# Antibody Fv designs against a Bacteroides thetaiotaomicron DUF3244 protein

The binder covers a patch of β-strands and adjoining loops on the DUF3244 domain-containing protein of Bacteroides thetaiotaomicron, where hydrophobic side chains lie among polar and charged ones. All structures and binding effects here are computed rather than measured, and may be mistaken.

Target sequence: MYPLNLYYEGSTLFIHANIDLENIIIEVKDSFNKTIYLDLTSIQANNEHVFTLENISSGEYIIEIKSGENYIIGCFIL

Starting Fv: VH: EVQLVESGGGLVQPGGSLRLSCAASGFTLSSYIMHWVRQAPGKGLEWVASIIPVYGYTYYADSVKGRFTISADTSKNTAYLQMNSLRAEDTAVYYCARAVNRLNRWVLDYWGQGTLVTVSS VL: DIQMTQSPSSLSASVGDRVTITCRASQSIYNHLAWYQQKPGKAPKLLIYSATSLESGVPSRFSGSRSGTDFTLTISSLQPEDFATYYCQQIDYDLSGTFGQGTKVEIK

Here is the predicted structure of the unmutated complex.
């Protein structure tokens, strides 16, 4: 019963909601801690939010997802 | 119908303070990002500040950092701009606007009619 | 910081003319560009989002296009109600916004 699953293919990220997620913040930061993606959205249970990072170079990235008081951090390399 | 109504503008001396309000109706503030944008007389548009009301995250233009504070009261569905240490160059019409994400791009889809702030010595 | 350079600063055209306004970004912003119309004494109104997409209720004579860092707003057949100032805007992911300086369109 994890509230969401995160995966990626190339620079496209997929957030699958296992429960209704209301007013979540999705933020991606580069290795210099600069925000390169920010969204405020809601995802119904069993749906996906899909986005592609643009104008990015290879390197390390951090994705942070805030959902109410819950906070999820991932790291990925492009 | 989405509506934004600004209030609180007026005449103020340099160094003074004003508090602007942006009353929202037809949508819930906690589901959106709100912006203040100003326009000096005869000039173009200038972004001032932004807030994510549901989490209280705030962002400011360098020209107003440390002097202005954006806030929101989601129970009143109202955003605010507290303006301190006002200067003549802050004279402008102040608009509040709602930001939405359209095709992964933030845009300002609804604007209020604005409230005039005049700072004169 | 990204600079948005809008041209021309003003133009005069007749009803029925095709009008083109250009906005150039100082670096790639992909399609992160919106166009707004502002009539005298009124708040700006969204016309085009994501560089090319027409906002609901906006007449089809308005269109947007992109070529690299150059963005164009076109009015295919200018109408009297199109007298206004037009602004391009880019909102960065840190939620800062950058507007072009505006293009005033005068009829005649």
């Amino acid at each position: 019963m994890y509230p969401l699953n995160l995966y990626y293919e190339g620079s496209t990220l997929f957030i699958h909601a296992n429960i209704d997620l209301e007013n979540i913040i999705i933020e991606v930061k580069d290795s210099f801690n600069k925000t390169i993606y920010l969204d405020l959205t809601s995802i119904q249970a069993n749906n996906e939010h899909v986005f592609t990072l643009e104008n990015i170079s290879s390197g390390e990235y951090i994705i942070e997802i805030k959902s109410g008081e819950n906070y999820i951090i991932g790291c990925f390399i492009l | 119908e989405v509506q934004l109504v600004e209030s609180g503008g007026g005449l103020v001396q340099p160094g003074g303070s004003l508090r602007l309000s942006c009353a929202a109706s037809g949508f819930t503030l906690s589901s959106y990002i709100m912006h203040w944008v100003r326009q000096a007389p005869g000039k173009g548009l200038e972004w001032v500040a932004s807030i994510i009301p549901v989490y209280g995250y705030t962002y400011y233009a360098d020209s107003v950092k440390g002097r202005f504070t954006i806030s929101a009261d989601t129970s009143k569905n109202t955003a605010y701009l507290q303006m301190n240490s006002l200067r003549a160059e802050d004279t402008a019409v102040y608009y509040c606007a709602r930001a939405v994400n359209r095709l992964n791009r933030w845009v300002l889809d609804y604007w209020g009619q604005g409230t005039l702030v005049t700072v004169s010595s | 910081d990204i600079q948005m350079t809008q041209s021309p600063s003003s133009l005069s055209a007749s009803v029925g003319d095709r009008v083109t306004i250009t906005c150039r970004a100082s670096q790639s912003i992909y399609n992160h560009l919106a166009w707004y119309q502002q009539k005298p004494g009124k708040a700006p109104k969204l016309l085009i989002y994501s560089a090319t997409s027409l906002e609901s209720g906006v007449p089809s004579r308005f269109s947007g296009s992109r070529s690299g860092t150059d963005f164009t707003l076109t009015i295919s057949s200018l109408q009297p109600e199109d007298f206004a100032t037009y602004y391009c805007q880019q909102i960065d992911y840190d939620l800062s916004g950058t507007f072009g300086q505006g293009t005033k369109v005068e009829i005649k």

Numbering is sequential along each chain rather than by an antibody scheme. Each design is built on the running best, initially the starting Fv.

Design 1. Owing to heavy-chain Ser31→Asp and Ile52→Leu with light-chain Tyr30→Phe and Leu95→Trp, the complex is predicted to weaken greatly. The original residues meet target Asn23, Ile25, Glu54 and Leu38, respectively. The variant cannot be placed reliably, so its new contacts are unknown and no single substitution can be blamed.

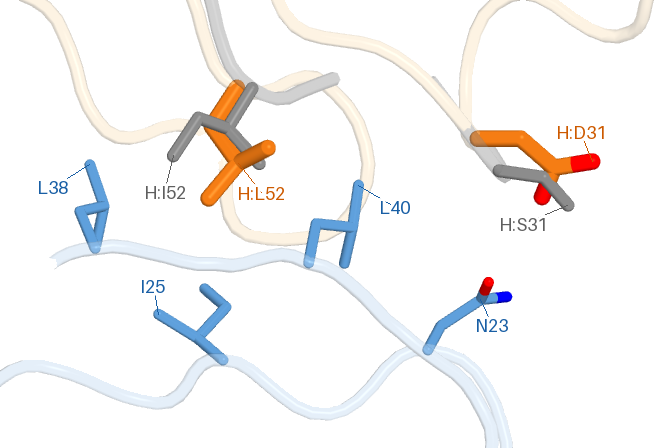
Heavy-chain Ile52→Leu and Ser31→Asp near target Asn23 and Ile25, with old side chains gray, new ones orange and target residues blue. Only one of the repeated predictions is pictured each time, with dashes for its possible hydrogen bonds; the text goes by what most predictions agree on, which may be fewer bonds.

Design 2. Carrying heavy-chain Asn104→Met, the binder is impaired in predicted binding relative to the running best. The asparagine only grazes target Tyr37 and Phe51, and the methionine variant has no dependable model. Such light contacts do not explain the loss.

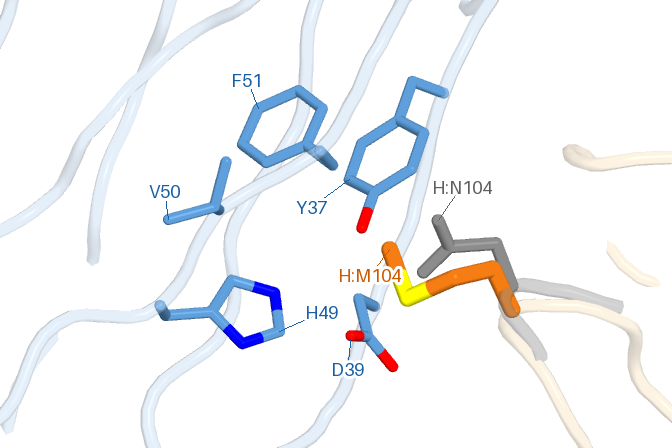
Heavy-chain Asn104→Met near target Tyr37 and Phe51.

Design 3. In terms of modelled binding, light-chain Tyr93→Asp makes the binder inferior to the running best. The tyrosine, in CDR-L3, lies across target Thr35, Ile36, Tyr37 and Leu38. The variant's placement is uncertain, but a carboxylate probably pays heavily for shedding water against this largely nonpolar stretch.

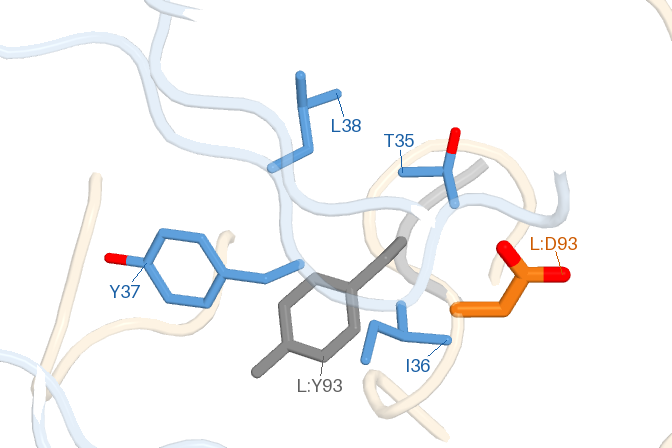
Light-chain Tyr93→Asp, overlaid on the earlier pose, beside target Thr35 through Leu38.

Design 4. With heavy-chain Tyr55→Gln, the binder is expected to bind less tightly. This CDR-H2 tyrosine hydrogen-bonds to the target backbone at Asn23 and Gly68 while resting on Ile25, Lys66 and Gly68. No trustworthy pose emerges for glutamine, which can form hydrogen bonds but probably lacks the ring's reach and flat packing face.

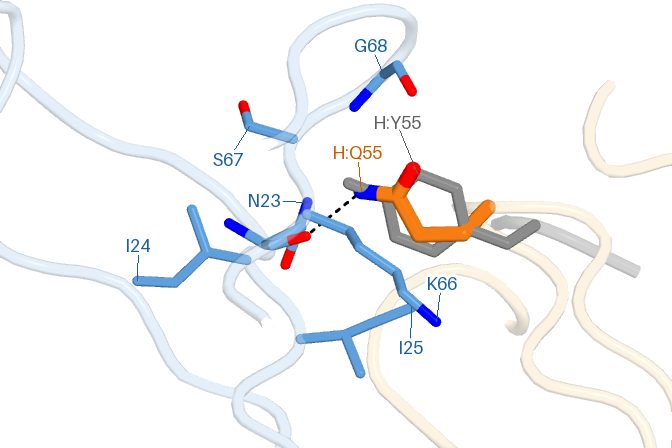
Heavy-chain Tyr55→Gln among target Asn23, Ile25, Lys66 and Gly68.

Design 5. Checked in silico, heavy-chain Ile52→Phe, Tyr57→Glu and Arg105→Thr with light-chain Leu95→Ile look like a large downgrade. Beforehand, Ile52 and Tyr57 cover target Ile25, Tyr57 also meets target Lys66, Arg105 pairs with target Glu54, and Leu95 sits on target Leu38. The new arrangement is too uncertain to show which change matters.

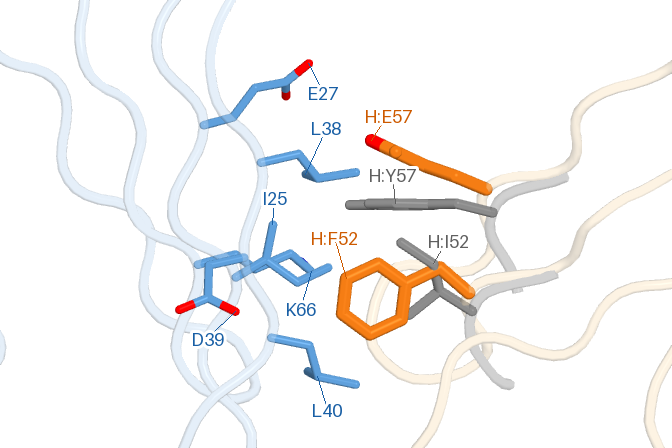
Heavy-chain Ile52→Phe and Tyr57→Glu, overlaid on the earlier pose, near target Ile25, Glu27 and Lys66.

Design 6. Owing to heavy-chain Ile33→Val, Ile52→Leu and Asn104→Glu with light-chain Tyr30→His, the modelled complex weakens sharply. Originally, Ile52 and Tyr30 lean on target Ile25 and Glu54, while Ile33 and Asn104 only brush the surface. Without a credible pose for the variant, the cause stays open.

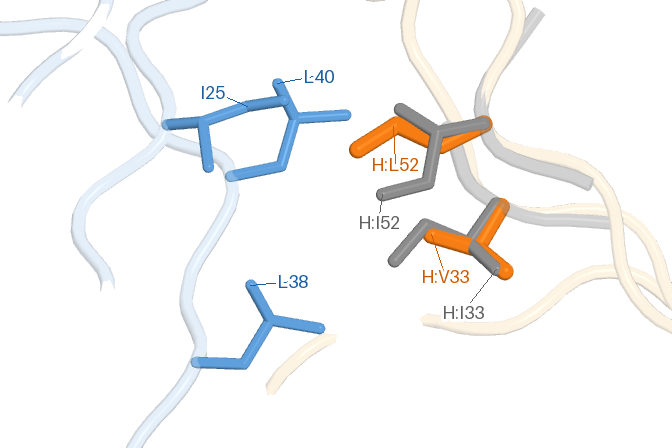
Heavy-chain Ile52→Leu and Ile33→Val, overlaid on the earlier pose, near target Ile25 and Leu40.

Design 7. Carrying heavy-chain Ile52→Phe, Tyr55→Thr and Asn101→Lys with light-chain Asn31→Lys, the binder has poorer predicted binding than the running best. The set removes the Tyr55 ring and the Asn101 amide that hydrogen-bonds to target Asp39. Either could contribute, though the new contacts are unresolved. The starting Fv remains the running best.

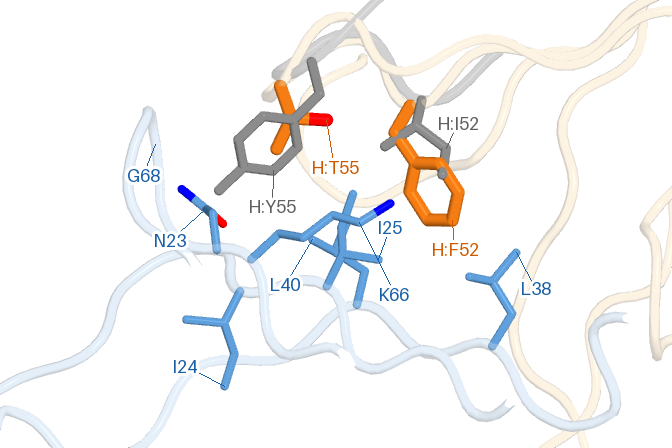
Heavy-chain Tyr55→Thr and Ile52→Phe near target Asn23, Ile25 and Lys66.

Design 8. In terms of predicted binding, heavy-chain Tyr57→Arg makes the binder superior to the running best. The tyrosine rests on target Ile25 and Lys66. Arginine keeps the Ile25 contact and forms a salt bridge with target Glu27, while heavy-chain Ile52 gains contact with target Leu40. A long aliphatic stem with a positive tip seems to suit a hydrophobic spot bordered by an acid. The substitution is carried forward.

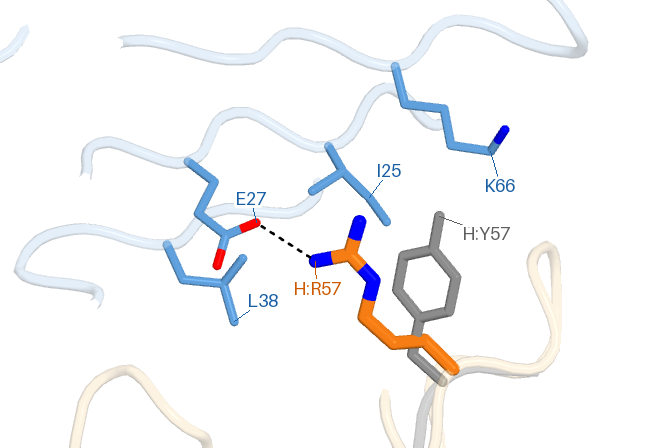
Heavy-chain Tyr57→Arg near target Ile25, Glu27 and Lys66.

Design 9. With light-chain Tyr93→Val, the binder is expected to bind about as tightly. Valine holds on to target Thr35 and Ile36 but gives up Tyr37 and Leu38. Given the loss with aspartate, nonpolar character appears to matter more here than size. The running best is unchanged.

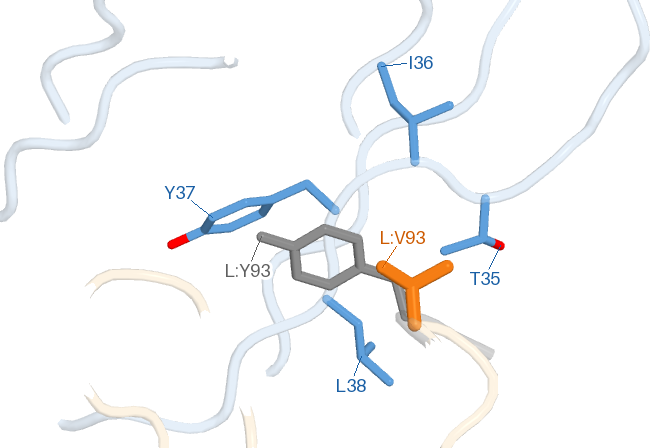
Light-chain Tyr93→Val beside target Thr35 through Leu38.

Design 10. Checked computationally, heavy-chain Ser31→Asp, Ile33→Val, Ile52→Leu and Tyr55→Met look like a major downgrade. Asp31 preserves the hydrogen bond to target Asn23, but Val33 has no stable contact, and Leu52 leaves target Ile25 and only skims Leu40. Met55 still lies on target Ile25 and Lys66, without tyrosine's hydrogen bonds to the backbone of Asn23, Lys66 and Gly68. Heavy-chain Val54 shifts from target Asn23 to Ile25. A loosened CDR-H2 grip is a plausible cause, although no substitution is isolated.

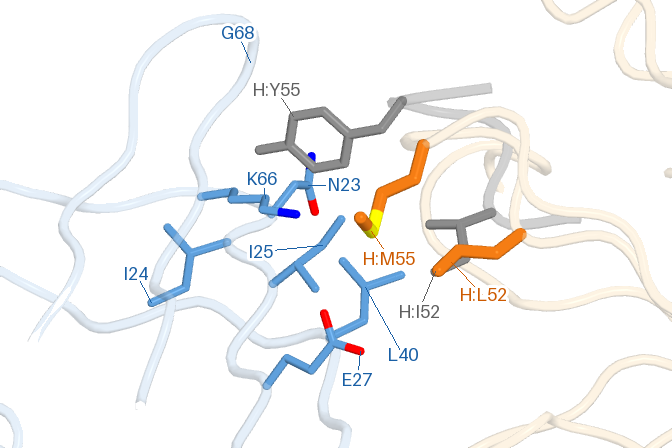
Heavy-chain Tyr55→Met and Ile52→Leu near target Ile25, Leu40, Lys66 and Gly68.

Design 11. After light-chain Tyr30→Ile, the complex is predicted to hold much as before. Isoleucine retains tyrosine's contact with target Glu54 and also reaches Asn55, suggesting that this CDR-L1 site needs no aromatic ring. The substitution is not kept.

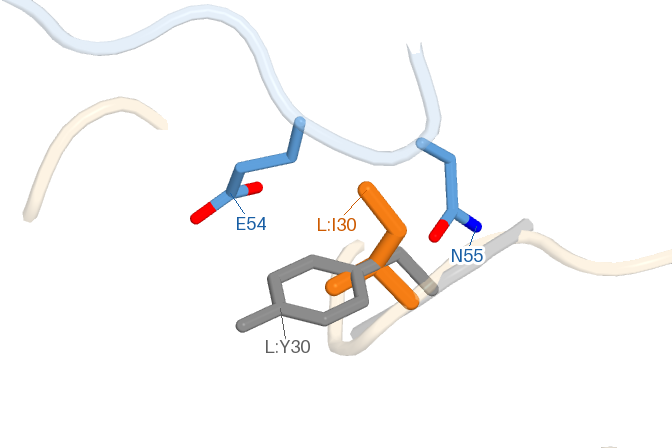
Light-chain Tyr30→Ile beside target Glu54 and Asn55.

Design 12. Carrying heavy-chain Tyr59→His with light-chain Tyr93→Val, Ser96→Thr and Gly97→Ser, the binder improves on the running best in computed binding. Val93 covers target Thr35, Ile36 and Tyr37 but not Leu38, and heavy-chain Ile52 loses target Leu40. The other three substituted positions make no lasting target contact before or after. The contacts do not explain the gain, and Val93 alone is neutral in design 9. All four substitutions are carried forward.

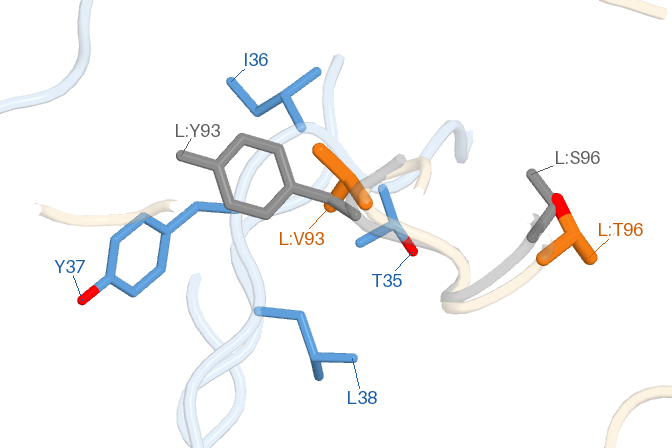
Light-chain Tyr93→Val and Ser96→Thr with target Thr35 through Leu38.

Design 13. In terms of modelled binding, heavy-chain Arg57→Glu leaves the binder inferior to the running best. The salt bridge to target Glu27 disappears, and glutamate makes only glancing contact with target Lys66. With design 8, this suggests that the target's acid is the useful charge partner here, despite the nearby lysine.

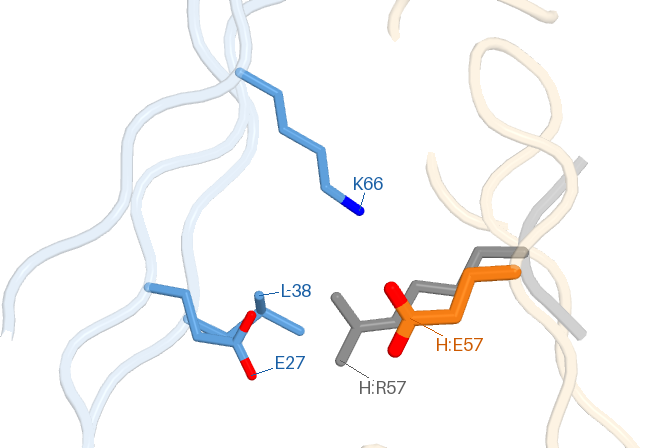
Heavy-chain Arg57→Glu near target Glu27 and Lys66.

Design 14. With light-chain Leu95→Gly, the binder is expected to bind less tightly. Leucine sits against target Leu38, whereas glycine makes no persistent contact. Heavy-chain Ile52 regains target Leu40, apparently too little to offset the lost hydrophobic contact and perhaps a more flexible loop.

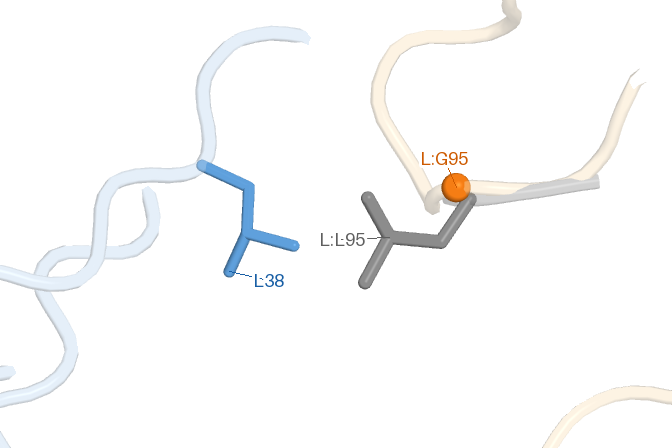
Light-chain Leu95→Gly beside target Leu38.

Design 15. Checked in silico, heavy-chain Leu103→Asp looks like a wash. Neither side chain engages the target consistently, which probably lets this CDR-H3 position accept a charge. Leucine stays.

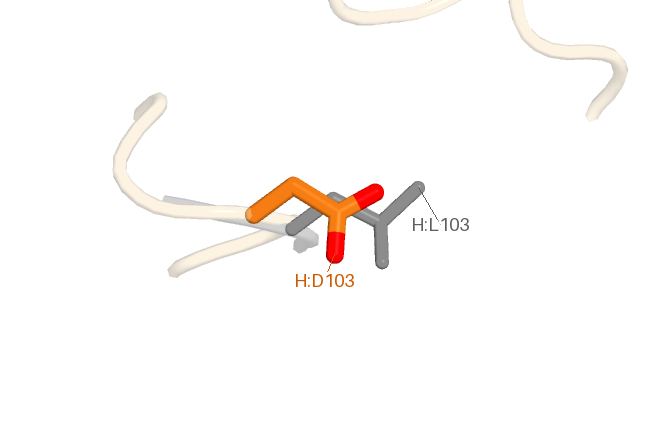
Heavy-chain Leu103→Asp, with no target residue near enough to draw.

Design 16. After heavy-chain Ser30→Asn and Ser31→Asp with light-chain Tyr30→Gly and Val93→Tyr, the predicted complex is about as stable as before. Asn30, like serine, brushes target Asn23 and Leu40. Asp31 keeps the hydrogen bond to target Asn23 but approaches the similarly charged Glu22. Gly30 loses target Asn55, while Tyr93 recovers target Leu38. These effects may be small or may cancel, and none of the substitutions is kept.

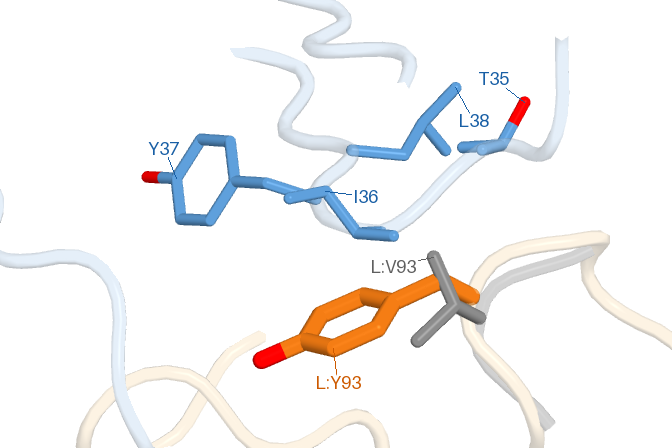
Light-chain Val93→Tyr beside target Thr35 through Leu38.

Design 17. Carrying heavy-chain Arg105→Leu, the binder is improved in predicted binding over the running best. Arginine's salt bridge to target Glu54 is lost, and leucine finds no regular partner. However, heavy-chain Asn104 now settles against target Tyr37, and heavy-chain Trp106 against target Leu40. The benefit may therefore be indirect, with closer CDR-H3 packing outweighing the ion pair. The substitution is carried forward.

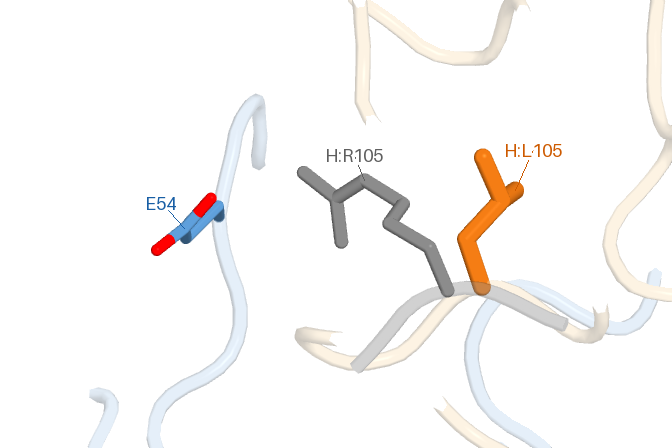
Heavy-chain Arg105→Leu with target Glu54.

Design 17 is the overall best, with a confidently modelled interface and far better predicted binding than the starting Fv. It carries heavy-chain Tyr57→Arg, Tyr59→His and Arg105→Leu, and light-chain Tyr93→Val, Ser96→Thr and Gly97→Ser.

Final Fv: VH: EVQLVESGGGLVQPGGSLRLSCAASGFTLSSYIMHWVRQAPGKGLEWVASIIPVYGRTHYADSVKGRFTISADTSKNTAYLQMNSLRAEDTAVYYCARAVNRLNLWVLDYWGQGTLVTVSS VL: DIQMTQSPSSLSASVGDRVTITCRASQSIYNHLAWYQQKPGKAPKLLIYSATSLESGVPSRFSGSRSGTDFTLTISSLQPEDFATYYCQQIDVDLTSTFGQGTKVEIK

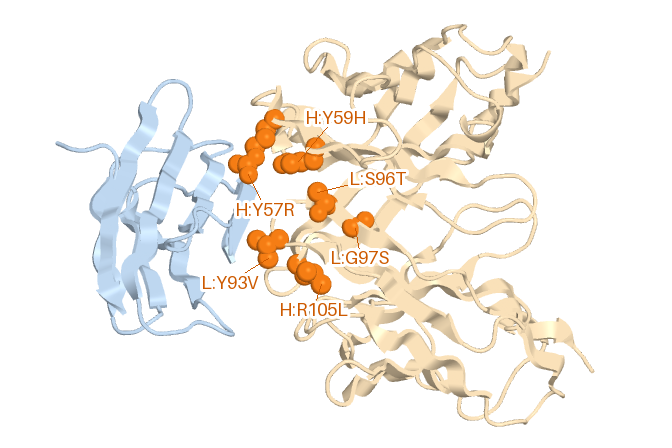
The whole final complex, with the target pale blue, the binder pale orange and side chains that differ from the start as orange spheres.

The predictions favor a binder that combines nonpolar packing on the target's strands with hydrogen bonds to its backbone. On the heavy chain, they favor tyrosine at 55, covering target Ile25 and bonding to the backbone at Asn23, Lys66 and Gly68, and arginine at 57, opposite target Glu27. Asparagine is preferred to methionine at heavy-chain 104, and leucine to arginine at 105. Heavy-chain Ser31, Asn101 and Trp106 hydrogen-bond to target Asn23, Asp39 and the Leu38 backbone, respectively, though none is tested alone. On the light chain, the predictions favor leucine at 95 against target Leu38, and valine or tyrosine at 93 over target Thr35 and Ile36. Light-chain 30 and heavy-chain 103 appear tolerant.

The predictions disfavor an acid at heavy-chain 57 or light-chain 93, loss of the heavy-chain Tyr55 ring, and glycine at light-chain 95. Replacing heavy-chain Ile52 also warrants caution, since every design that does so fares worse, although always alongside other substitutions.